Reading mutations in a minibinder against a Streptomyces clavuligerus GAF domain protein

Target sequence: MTHPAAPHPNTQVQVPGGVPVLPGPPAVRAGRLAELGLDRRPRPDLDEAATALGRAADADYAMVNILTQDGQWFAGLYRAPRPHLPLIPRTMPLTDGFCPALTARGGLALVLTDVHDHPRLRSNAVVDQLGIRSYVGAPLIDPATGITLATLCFINTTALPQKTEHDQLHLIKTRRDELNPRLFHPALPATP

Starting binder, 63 residues: MSSLVFEYPAEIDGKKKPVLVRAEKNPDGKTATVTYFSGIAEFSKEILEFFFPGYKFIIKIKE

Structure prediction before any mutation:
Amino acid sequence: MTHPAAPHPNTQVQVPGGVPVLPGPPAVRAGRLAELGLDRRPRPDLDEAATALGRAADADYAMVNILTQDGQWFAGLYRAPRPHLPLIPRTMPLTDGFCPALTARGGLALVLTDVHDHPRLRSNAVVDQLGIRSYVGAPLIDPATGITLATLCFINTTALPQKTEHDQLHLIKTRRDELNPRLFHPALPATP
Amino acid sequence: MSSLVFEYPAEIDGKKKPVLVRAEKNPDGKTATVTYFSGIAEFSKEILEFFFPGYKFIIKIKE
């Protein structure tokens, strides 16, 4: 199935090495994140969500990853208690990792079993620095604005097993749907 | 053998429905087989080129 005469620019314009452009106007994104308490304050509830996902997926890392114009903020962060897994800081530039680039391209629920077969992903700093081999993620879309403000994801230092892709997609979508109302509900109390 | 599975919310017949796409690199290192499980293909081309730059795509549609 082909499109009729499509506007030509997007199929040929890649911005290699450029900073991904996040969806939505920057002021709207920043304002909504502040209203939701997703402005780099501690969120033990989001750490709990990341931990539950990481355990359910038997993953090396899992995150609730807030996407800001200044970078990524891991409001929820889980690292498995395995030897030799590096610590990940709670901030990361938008050029690192996979979430910003995928969000700039539509913010899709996605399972990637082995990044080594994908040249643009293989060159990402997290592959060399953290040994990341696989990625499963889903967008967290703000119902008030329609903007993808965050991603829920888990990553591993090994490739995903064969024939598990649909189960992994189901898992991430299910956990994203459970998290959505908690993330976008401003009345959740802070724990002292 | 690596694979990519992704889902895109689309409008089909006036309703929002996810479009499931599976892409697998073929052993020739030059083509990838792309299966669409809802019959909608054209949106995903930019995504596929990002993951498989310069590849030729062999399209399959399943119901």

The site on this GAF domain protein centers on an exposed strand, Ala109 to Leu112. The binder lays its first strand alongside it and rests its helix against a neighboring patch that includes the target's Leu102, Arg105, His118, Arg120 and Leu121. On the other flank, a target helix presents Glu165, His166, Leu169 and Lys173. All structures here are computed, so read every effect on binding as a prediction, with no measurement behind it. Each variant is built on the best design so far, which I call the working design, and compared with it. Mutations always refer to the binder.

The first variant combines Lys16Met and Arg22His, and the predicted consequence for complex formation is a large gain. Both sit in the binder's second strand, where position 16 has no steady target contact before or after. Arg22 forms a salt bridge with the target's Glu165, whereas His22 hydrogen bonds to and packs against both Glu165 and His166. A compact polar ring may fit this helix better than a long, flexible side chain, though neither mutation is tested alone. Both are carried into the working design.

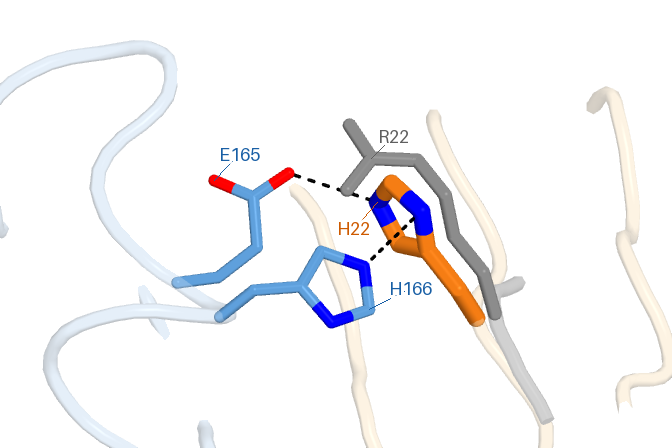
Arg22His beside the target's Glu165 and His166, with the old side chain in gray, the new one in orange and target residues in blue. Here and below, any dashes link polar atoms that lie close in one sampled model; only those that persist from model to model count as bonds in the text.

Met1Glu, in the model, seems to hurt binding badly. The N-terminal methionine only grazes the target's Thr113 and Gln162. Glutamate makes a backbone hydrogen bond to Gln162, while the binder's His22 loses its packing on Glu165 and His166. That loss may contribute, but the local contacts do not explain so large a drop. Met1 stays.

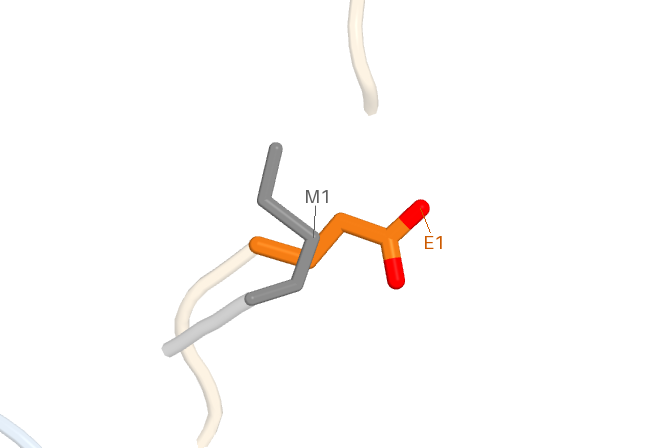
Met1Glu, with no target residue near enough to draw.

Following Val5Leu, predicted binding to the target is reduced. Position 5, in the first strand, pairs its backbone with the target's Val111 and packs on Val111 and Glu165. Leucine keeps all this and reaches His166 and Leu169 too, while the binder's His22 stops packing on His166. Leucine favors strands less than the beta-branched valine does, which may outweigh its extra reach. Val5 is retained.

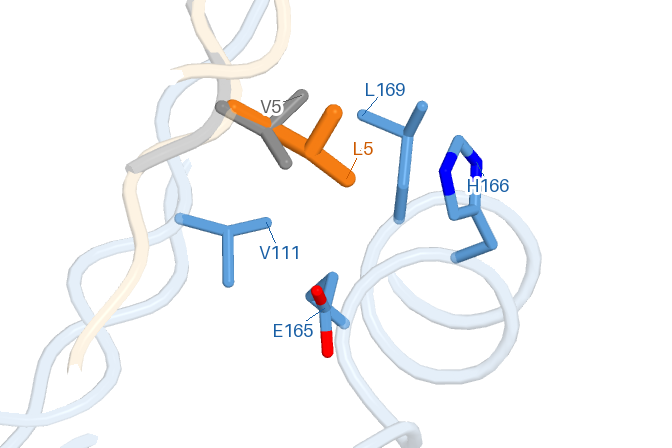
Val5Leu with the target's Val111, Glu165, His166 and Leu169.

For Pro9Ile with Ile47Val, the computed effect on complex formation is a large loss. Position 9 in the first strand packs on the target's Leu108 as either residue, and position 47 in the helix has no steady target contact in either model. The binder's His22 again comes off His166, but the contacts offer no clear cause. The pair is dropped.

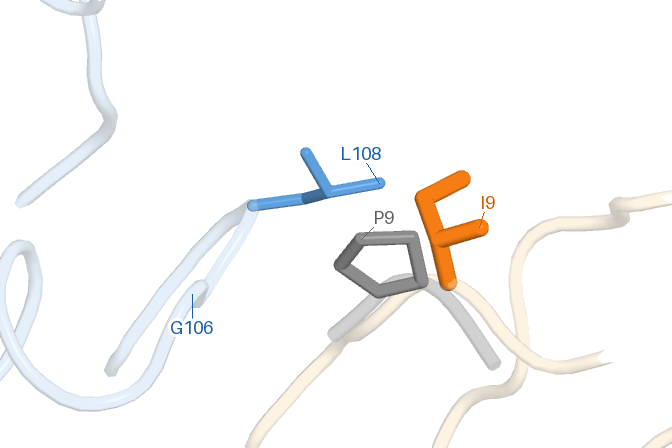
Pro9Ile near the target's Gly106 and Leu108.

Ser2His together with Ile47Lys seems to hurt modeled binding severely. Ser2, in the N-terminal loop, hydrogen bonds to and packs on the target's Asp117. Histidine touches both Asp114 and Asp117 but moves the hydrogen bond to Asp114. Lys47 finds no steady target partner and puts a charge where the helix had a hydrophobic side chain. Either change could be responsible, and neither is kept.

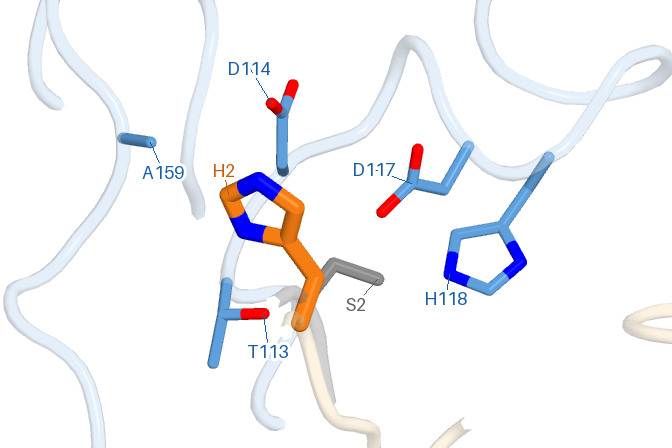
Ser2His among the target's Thr113, Asp114, Asp117, His118 and Ala159.

After Tyr8His and Phe51Leu, binding is predicted to weaken. Tyr8, in the first strand, lies against the target's Arg105, Gly106 and Gly107, which histidine only brushes. Leu51 in the helix preserves the phenylalanine's packing on Leu112, His118 and Leu121 and its backbone hydrogen bond to His118. The binder's Ser3 also loses its backbone pairing with the target's Thr113. Smaller side chains may fill these surfaces less well, but the two effects cannot be separated. The working design is unchanged.

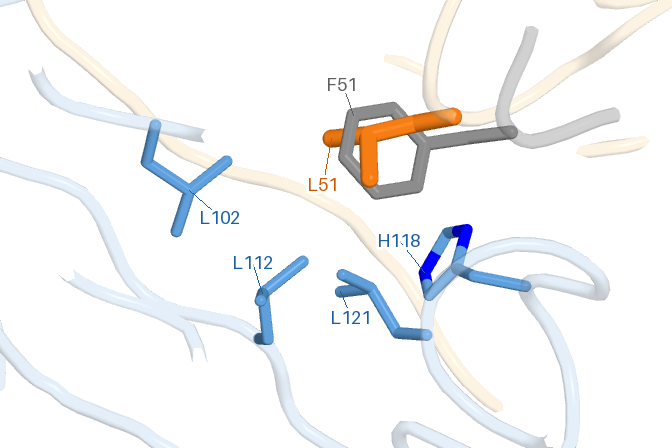
Phe51Leu with the target's Leu102, Leu112, His118 and Leu121.

Ser2Arg gives a predicted loss in complex formation. Arginine looks attractive beside two aspartates, and it does pack on both and form a salt bridge with the target's Asp114. However, it gives up the hydrogen bond to Asp117 and comes close to the target's positively charged Arg133. Histidine lost the same bond, so I infer that a small donor aimed at Asp117 suits this spot. Ser2 remains.

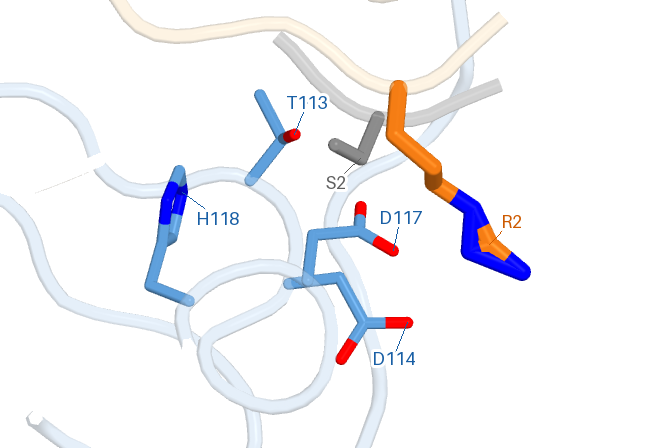
Ser2Arg beside the target's Thr113, Asp114, Asp117 and His118.

Met1Ala plus Glu42Leu appears to hurt computed binding a great deal. Ala1, like methionine, scarcely touches the target, and helix position 42 has no steady contact either way. Along the first strand, the binder's Val5 stops packing on Val111, and Glu7 loses its backbone bond and packing with Leu108. Both replacements of Met1 accompany large drops, for no obvious local reason, though Glu42Leu may share the blame here. Both mutations are discarded.

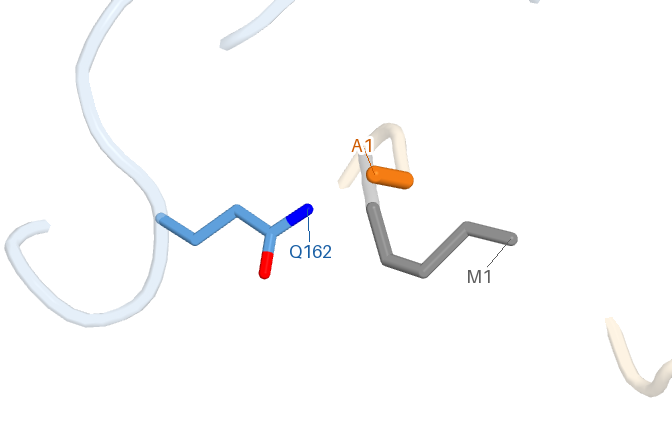
Met1Ala near the target's Gln162.

Following Lys15Glu, predicted binding is essentially unaltered. This second-strand position has no steady target contact with either charge, which probably explains the indifference. The working design keeps Lys15.

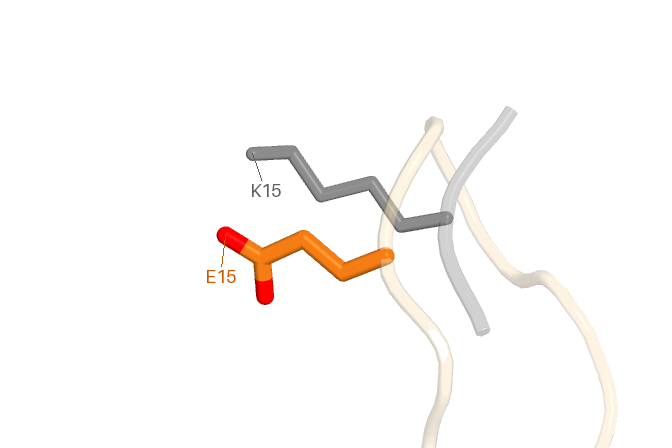
Lys15Glu, with no target residue within drawing range.

Glu46Lys makes no real difference to modeled complex formation. This charge reversal is on the binder's helix, and neither side chain engages the target steadily. It is not carried forward.

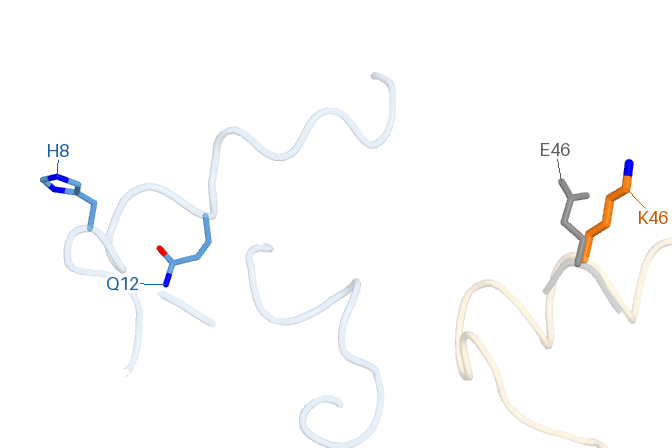
Glu46Lys with the target's His8 and Gln12.

Tyr8Phe seems to hurt predicted binding sharply. Removing only the hydroxyl costs the packing against the target's Arg105, Gly106 and Gly107, leaving a ring that just skims Leu108. Glycine-rich loops expose polar backbone, so the hydroxyl plausibly helps seat the ring there. That also fits the shorter histidine's failure to hold those contacts. Tyr8 stays.

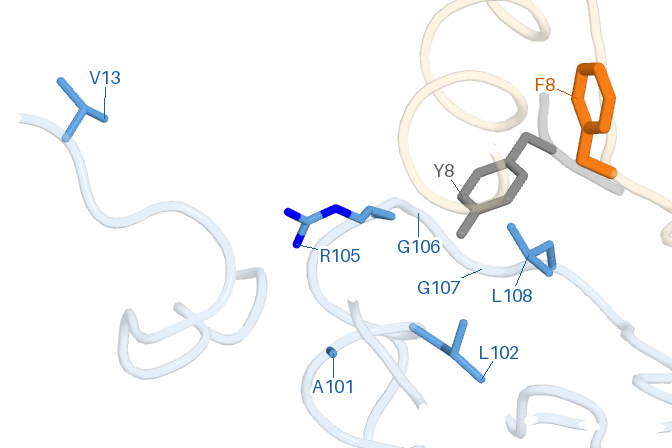
Tyr8Phe among the target's Val13, Ala101, Leu102, Arg105, Gly106, Gly107 and Leu108.

Following Phe43Arg, predicted binding to the target is enhanced. Phenylalanine at this helix position has no steady target contact. Arginine hydrogen bonds to the backbone of the target's Arg105, Gly106 and Gly107 and packs on Gly106. Its guanidinium group is well suited to exposed carbonyl oxygens, which likely explains the gain. Nearby contacts rearrange too: the binder's Phe6 picks up Leu108 and Leu110, while Glu7 and Pro9 let go of Leu108. Arg43 joins His22 and Met16 in the working design.

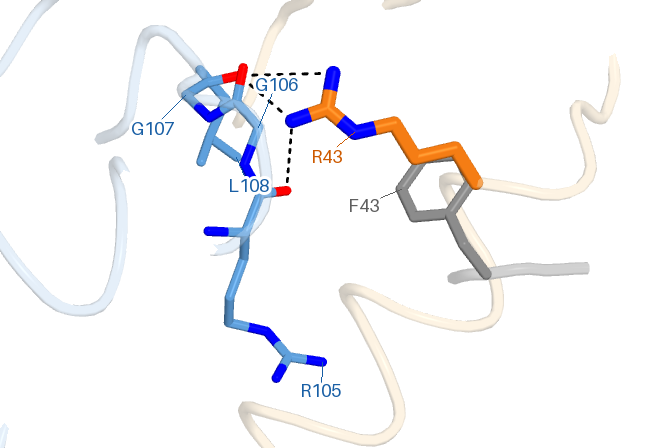
Phe43Arg with the target's Arg105, Gly106, Gly107 and Leu108.

Phe37Ile with Glu46Asp leaves computed complex formation about where it was. Phe37, in a binder loop, packs on the target's His166, which isoleucine only grazes. Position 46 hardly touches the target's Arg105 as either acid. The Phe37 contact thus looks dispensable, at least in this pairing. Neither mutation is adopted.

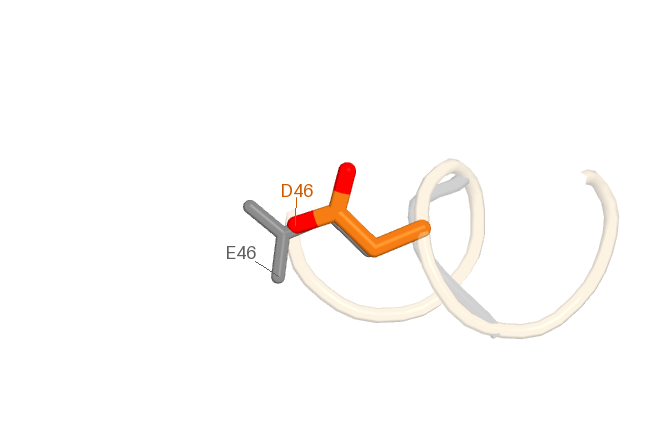
Glu46Asp, with no target residue close enough to show.

Val5Lys combined with Leu20Ile seems to hurt binding in the prediction. Lys5 keeps the backbone pairing with the target's Val111 and still packs on Glu165 and Leu169, but it loses side-chain packing on Val111 and gains no salt bridge to Glu165. In the second strand, Ile20 gives up leucine's faint contact with His166 and Leu169. A flexible, charged residue may be a poor substitute for valine here, although the pairing leaves that uncertain. The variant is set aside.

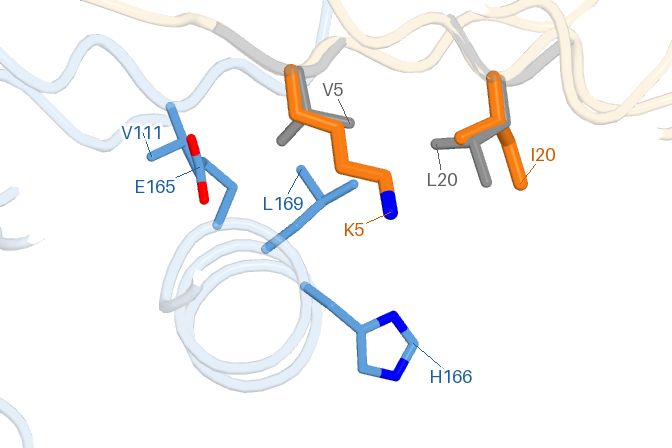
Val5Lys and Leu20Ile near the target's Val111, Glu165, His166 and Leu169.

With Val5Ala and Glu7Tyr, modeled binding is reduced. Both first-strand positions keep their backbone pairing, to the target's Val111 and Ala109 respectively. Alanine, however, loses the packing on Val111, Glu165 and Leu169. Tyrosine packs on Ala109, Leu169 and Lys173 but cannot make glutamate's salt bridge to Lys173. Lost packing, the lost charge pair or both could account for the result. Val5 and Glu7 remain.

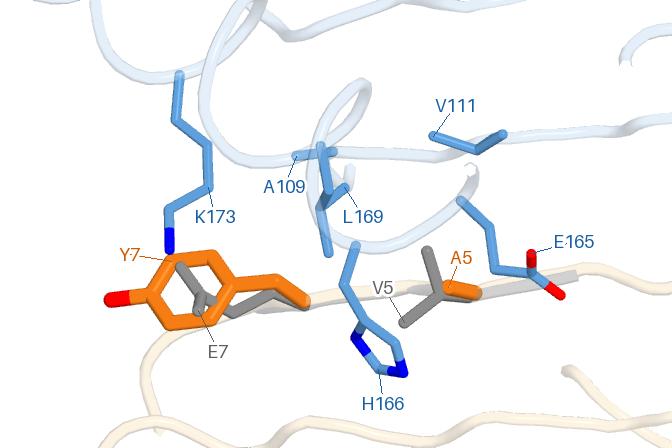
Val5Ala and Glu7Tyr with the target's Ala109, Val111, Glu165, His166, Leu169 and Lys173.

Val5Ile makes no appreciable difference to predicted complex formation. Isoleucine preserves valine's backbone pairing and packing and adds the target's His166. It touches the same residues that leucine did without the penalty, which suggests that beta-branching matters more here than added contact, although the two were tried on different working designs. Valine is kept.

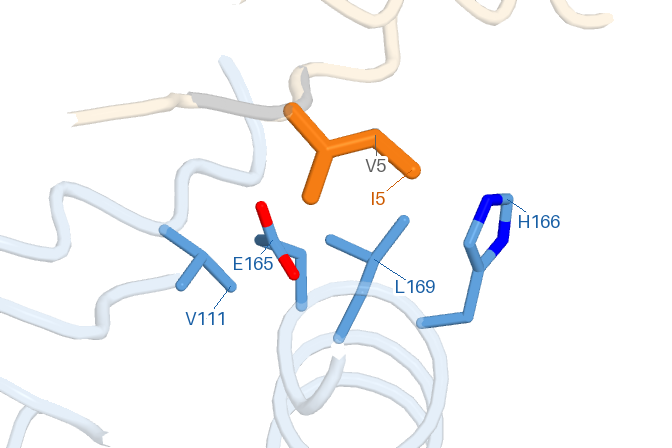
Val5Ile with the target's Val111, Glu165, His166 and Leu169.

The best design overall carries Lys16Met, Arg22His and Phe43Arg. It is predicted to bind far better than the start, and its interface is modeled with confidence.

Final binder sequence: MSSLVFEYPAEIDGKMKPVLVHAEKNPDGKTATVTYFSGIAERSKEILEFFFPGYKFIIKIKE

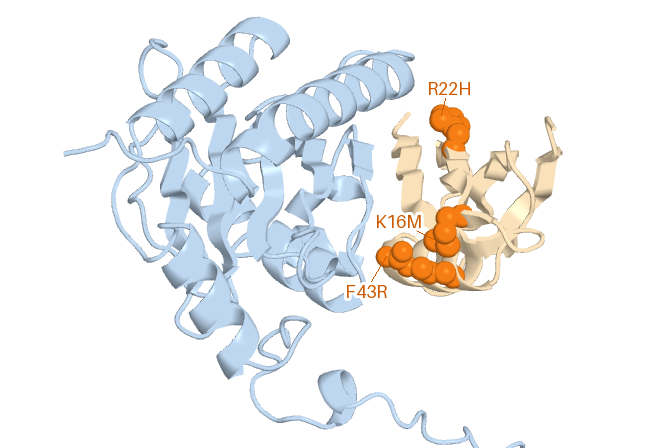
The final complex, with the target in pale blue, the binder in pale orange and the side chains that differ from the start as orange spheres.

For this target, the predictions favor a binder strand whose positions 3, 5 and 7 pair with the target backbone at Thr113, Val111 and Ala109. Position 5 does best with a beta-branched hydrophobic residue, valine or isoleucine. Glu7 supplies a charge partner for the target's Lys173, while Leu4 and Phe6 cover the target's Leu112, Leu108 and Leu110. From the binder's helix, Phe50 and Phe51 pack into the patch around the target's Leu121, and the backbone there hydrogen bonds to His118 and Arg120. Several of these residues are never varied alone, so the case for them rests mainly on their modeled contacts.

Around that core, the models favor well-placed polar groups: arginine at 43 for the backbone of the target's Arg105 to Gly107, histidine at 22 (introduced together with Met16) for Glu165, and a small serine at 2 for Asp117, which the binder's Lys25 also engages. They favor keeping Tyr8 with its hydroxyl, and Met1 too, even though neither shows a steady contact in the final model. They argue against bulky residues at 2, against leucine and probably alanine or lysine at 5, and against assuming that more contacts mean a better design. Reversing the charge at 15 or 46 brings no predicted benefit.